The target is the phosphoglycerate mutase family protein from Anaeroglobus geminatus.

Target sequence: MRHGKADADNGGKDEDRRLSLRGVTDAAGMAKVIKKHMNARRPVIYASSFARAVDTARAVASELGCLPVKESSDLSTGDLNSFYCRVLRQETENDIICIGHTPYLEAWLHTWTGSVLRFSRAGVALVEYDPYDGPVGKGELIMYVQPAVLSLLRGCF

Starting minibinder: MLSGNVFVMPLSDLVGPGKEALDLLFEAIREGNLYFIISEDEDSPAYLIIHFSPKTSPERKEEVVRTFLEMAEENAREERRRAERQ

Backbone model:
């Protein structure tokens, strides 16, 4: 998942820019879409250390039932090999939600599945893989959705 | 429109039955029959793009496509009824 929309400038470092109200709303809505695929096991949430990614992960965790949020610097730097070794290879029992940035998520999706897709803010790709083989060249893209999908949830009102 | 293993329709056609449409998509994913993309471009409306697995039977593809087209038709009928009640 790519982090939601952030405020343009908070007068500090880029890494400290907070998730906007629209970004929170989109993240919570996209979490409802993710919930439709969830099995009985609770996912683990990893986020980039950037404030907007952590804020996105907290909004997702709140919607999914206060799941633990873990930080990964590899999501901040785009280090796929380190992320595989520290996270994907270790998390064999759980589904994983990763909150990160472009262009890293686009490159990782391509490396995993061969798919060429651009991530919108709050965009979600669902990749299925064997945890013992890993996703590289063997991941299956199951779903990719942008915030436009939320119109299907609003149609119920 | 279905072309080979790819079905495309405007997302707006499904807004009324949106919950039912999502439930069907996730059910079909669990069966291994398809994957789907919901995308938007800056200059275009959002689309639902369904990619059927090559292993999906022609009968199952037709059933899924028919179900989405029926949802779109019901949504269009409901929209017309609402417009007439102004």

Nothing here is measured; every structure and every effect on binding is a prediction.

With I37T and I38P together, predicted binding drops sharply. Both sit in the binder's third strand, where Ile37 rests against target Tyr144, while Ile38 makes a main-chain hydrogen bond with Tyr144 and contacts target Val145 and Val149. The mutant cannot be placed reliably on the target. Proline lacks an amide hydrogen and probably disrupts the strand pairing, although Thr37 may share the blame.

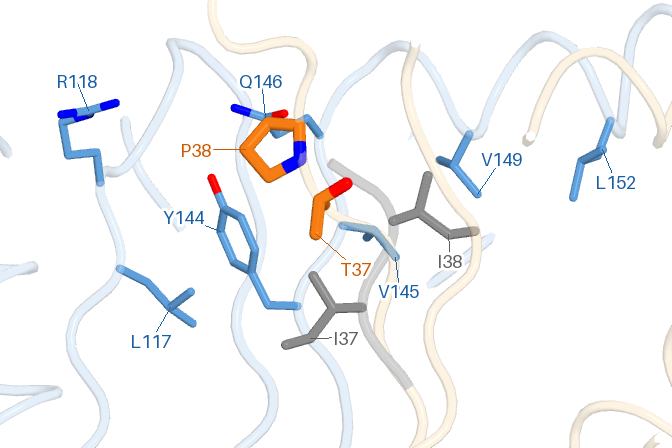
I37T and I38P laid onto the earlier pose near target Tyr144, Val145 and Val149, with old side chains gray, new ones orange and target residues blue. Throughout, dashed lines are the polar contacts of just the one model drawn; the text counts only contacts that most of the models share.

The E40Y mutant probably binds much less strongly. Binder Glu40, in the loop after that strand, hydrogen-bonds through its backbone to target Gln146 and lies against Gln146 and Ala148. Tyrosine keeps only Ala148, and binder Phe36 loses its main-chain bond to target Ile142, suggesting that the ring unsettles more than its own site.

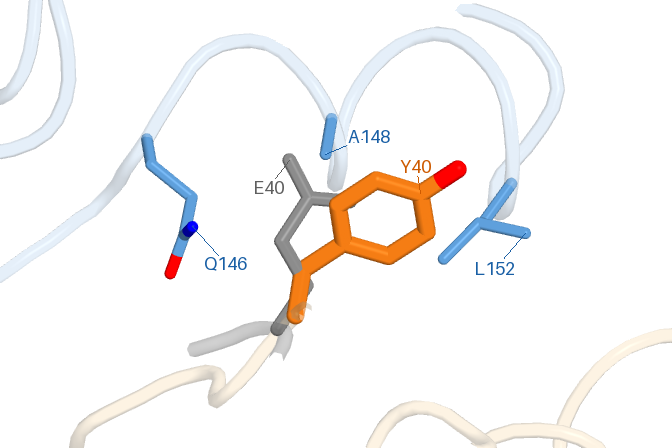
E40Y beside target Gln146, Ala148 and Leu152.

The modelled affinity of L22I comes out far behind that of the current lead, still the starting design. In the binder's second helix, Leu22 touches target Lys36, Leu152 and Leu153. Isoleucine trades Leu152 for Cys156 and Phe157, while binder Phe26 loses target Val33. Branching next to the backbone may change how the helix seats.

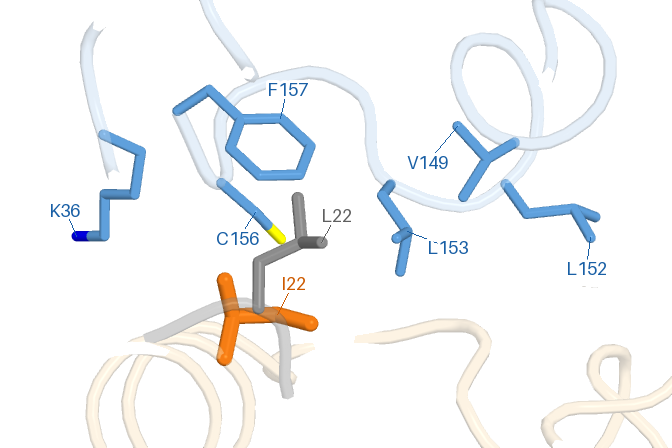
L22I among target Lys36, Leu152, Leu153, Cys156 and Phe157.

Think of Y35R with S39A as a predicted upgrade to binding. In the third strand, Tyr35 contacts target Leu141 and Ile142, whereas arginine keeps only Ile142. Ala39 settles against target Gln146, which serine merely grazes, and binder Glu40 lets go of target Ala148. Either substitution could account for the gain, and both pass into the current lead.

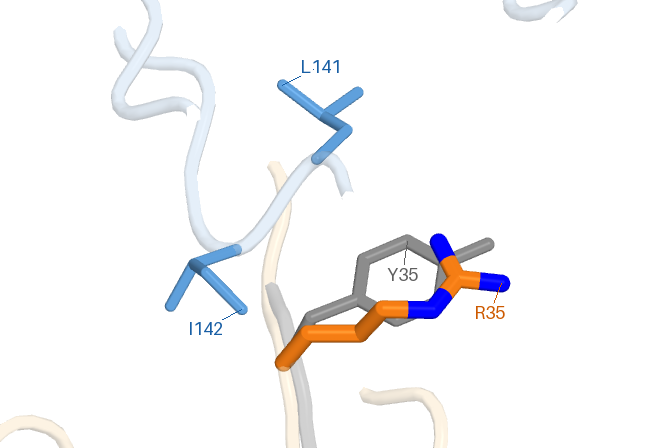
Y35R next to target Leu141 and Ile142.

F26K with I38D is expected to weaken binding severely. From the second helix, Phe26 nestles among target Val33, Lys36, His37 and Met143, while binder Ile38 covers target Val145 and Val149. No dependable bound arrangement emerges, plausibly because both substitutions put charge against largely nonpolar surface.

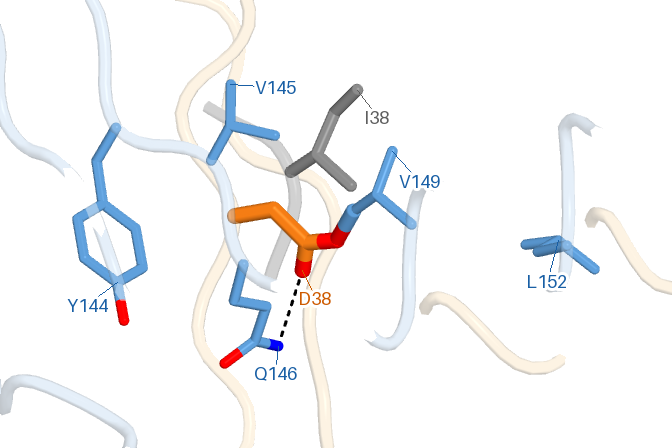
I38D facing target Tyr144, Val145, Gln146 and Val149.

Given I38K alone, computed binding falls steeply. The isoleucine's contacts with the two target valines give way to an uncertain placement of the whole binder. A single charge here is evidently enough, probably because burying it costs water that the valines cannot replace.

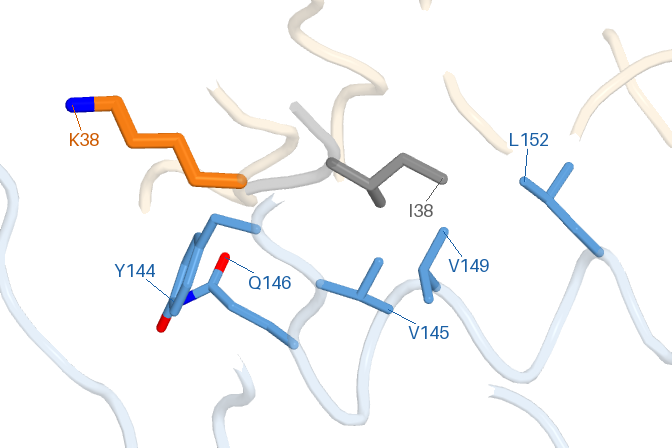
I38K near target Tyr144, Val145 and Val149.

The F36E mutant is predicted to bind far more weakly. Binder Phe36 pairs its backbone with target Ile142 and Tyr144 and leans on Met143 and Val145. With glutamate there is no convincing complex. Its backbone could make the same bonds, so I infer that the pairing needs the hydrophobic ring for support.

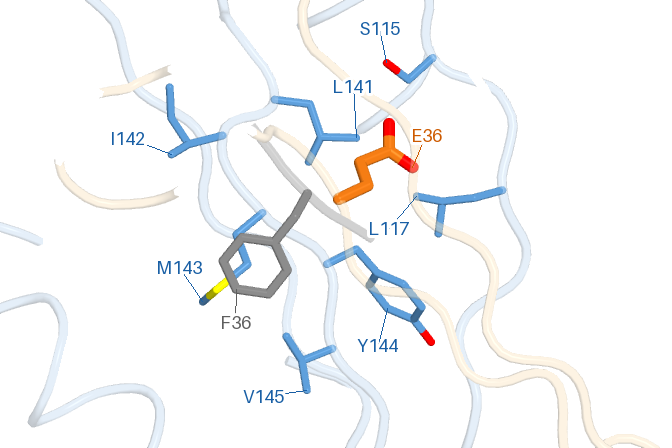
F36E alongside target Ile142, Met143, Tyr144 and Val145.

Set against the current lead, I38L comes out far behind in predicted affinity. Leucine retains both target valines and the main-chain bond to Tyr144, but loses the one that Ile38 now makes to target Gln146. Binder Phe36 also loses target Val145. Hydrophobicity alone seems insufficient; isoleucine's β-branch may hold the strand in better shape.

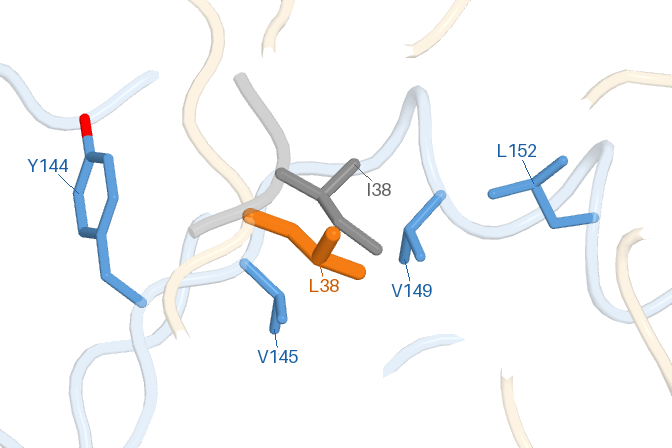
I38L against target Tyr144, Val145 and Val149.

Think of I29L as a step up in modelled binding. This second-helix position touches target Ile142 before and after, so the contacts do not explain the gain, though leucine's greater liking for helices might. Leu29 joins the current lead.

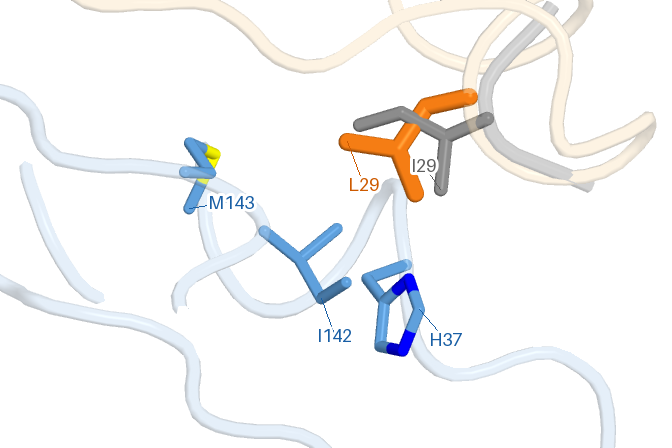
I29L near target His37, Ile142 and Met143.

F26D with L29F is expected to weaken binding greatly. Aspartate removes the ring lying against target Val33, Lys36, His37 and Met143, and phenylalanine adds bulk where Leu29 meets target Ile142. The binder finds no reliable seat. Both mutants that put a charge at position 26 behave this way, but neither isolates that change.

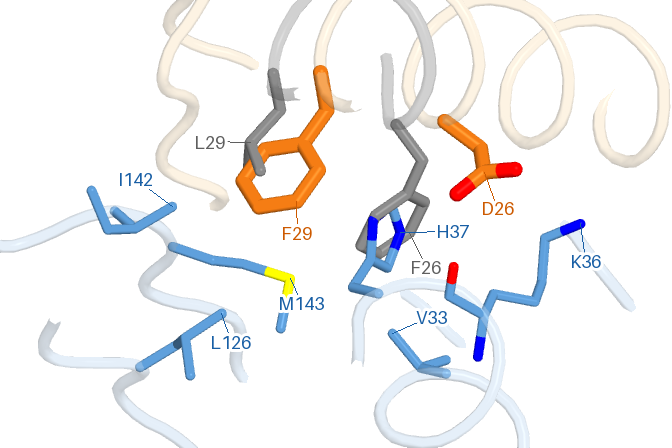
F26D and L29F with target Val33, Lys36, His37, Ile142 and Met143.

With L22F, predicted binding drops a long way. The ring keeps target Leu153 and reaches Cys156 but gives up Lys36 and Leu152. Binder Phe26 loses target His37, and binder Ile38 its main-chain bond to target Gln146, as though the larger side chain levers the surfaces out of alignment.

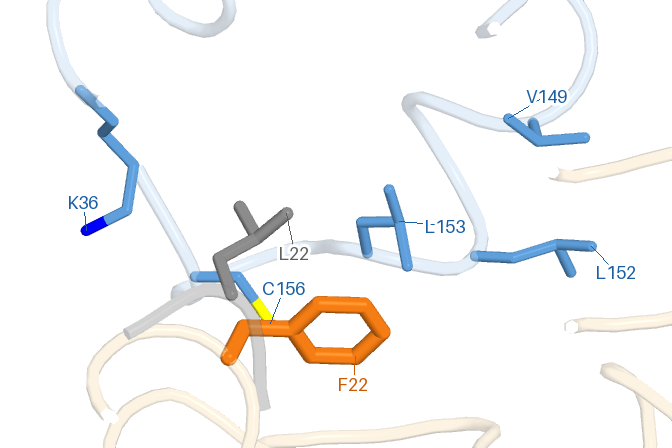
L22F among target Lys36, Leu152, Leu153 and Cys156.

The R30N mutant probably binds about as strongly as the current lead. On the second helix, Arg30 hydrogen-bonds to the backbone of target Lys36; asparagine bonds to target His37 instead. Binder Arg35 gains a salt bridge with target Glu140, while binder Lys19 leaves target Cys156. The exchanges appear to balance, and Arg30 stays.

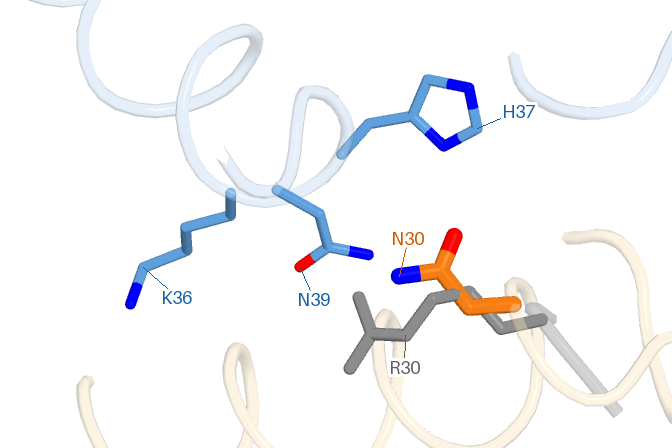
R30N beside target Lys36, His37 and Asn39.

The computed affinity of I49R comes out ahead of the current lead's. Position 49 lies in the binder's fourth strand, and neither residue makes lasting contact with the target. The benefit is presumably indirect, perhaps through the binder's fold or overall charge. Arg49 is carried forward.

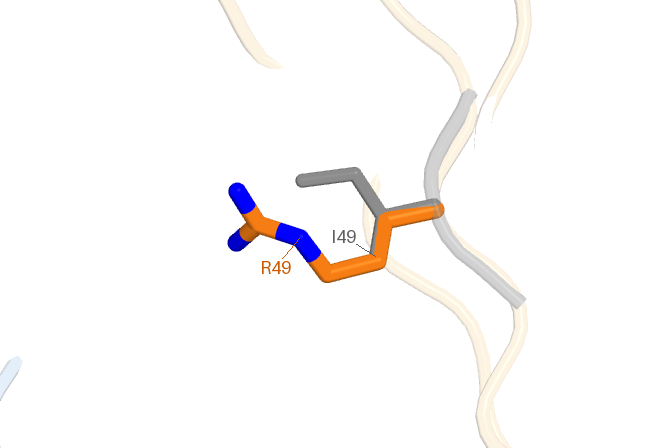
I49R, with no target residue close enough to draw.

Think of V15S with E40K as a large predicted downgrade to binding. In the first helix, Val15 only brushes target Ser151, Leu152 and Gly155, and serine just the latter two. Lys40 preserves the backbone bond to target Gln146 and adds Ala148. However, binder Leu11 loses Ala148, and binder Lys19 and Leu22 both lose their hold on target Leu152. That loosening may explain the result, but cannot be assigned to either substitution.

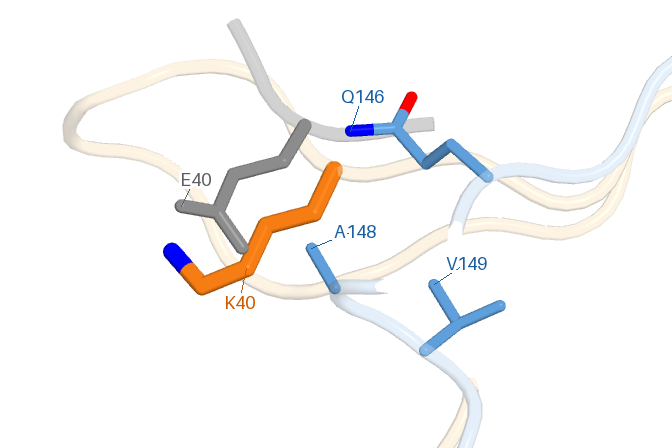
E40K near target Gln146, Ala148 and Val149.

L22F, now on the lead carrying Arg49, is expected to weaken binding. Of leucine's partners on the target, Lys36, Leu152 and Leu153, the ring retains only Leu153. The penalty is less severe than before, but again suggests a poor fit.

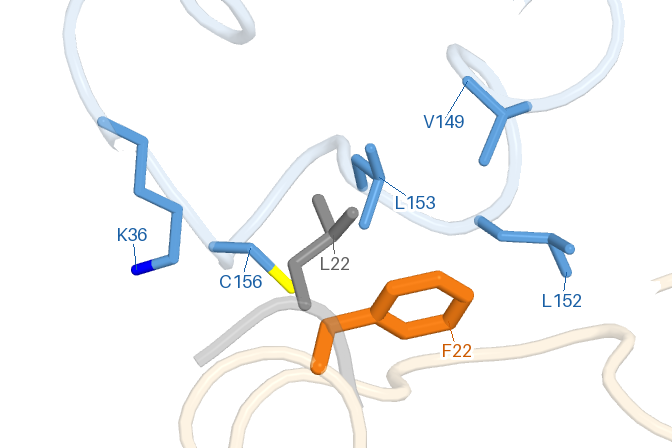
L22F with target Lys36, Val149, Leu152 and Leu153.

The best design overall carries I29L, Y35R, S39A and I49R. It is predicted to bind far better than the start, through a confidently modelled interface.

Final sequence: MLSGNVFVMPLSDLVGPGKEALDLLFEALREGNLRFIIAEDEDSPAYLRIHFSPKTSPERKEEVVRTFLEMAEENAREERRRAERQ

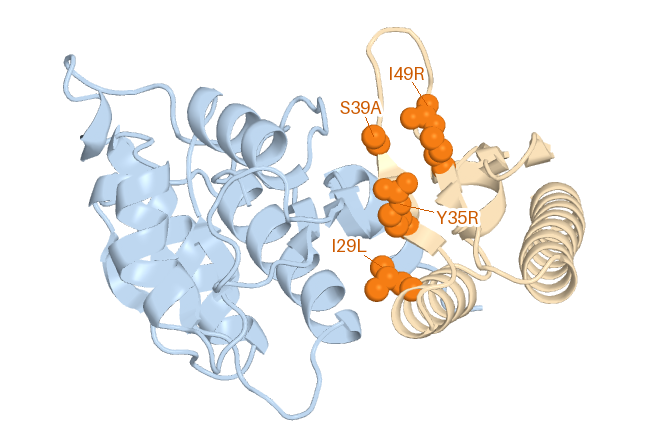
The final complex, with the target pale blue, the binder pale orange and the side chains changed from the start shown as orange spheres.

For this target, the predictions favor a binder strand paired with the backbone of target Ile142, Tyr144 and Gln146. That strand wants a hydrophobic ring at position 36 and β-branched isoleucine at 38, covering target Met143, Val145 and Val149. On the binder's second helix, they favor Leu22 against target Lys36, Leu152 and Leu153, Leu29 against target Ile142, and probably Phe26 against target Val33 and Met143.

Polar side chains suit the margins. Binder Asp23 forms a salt bridge with target Lys36, though it is never varied, and position 30 accepts arginine or asparagine. Binder Arg35 and Ala39 are favored as a pair, Arg49 helps from outside the interface, and Glu40 is best left alone. The predictions argue against charge at 36, 38 and probably 26, against proline in the pairing strand, and against treating hydrophobic residues as interchangeable at 22 and 38, where even swapping leucine and isoleucine is costly.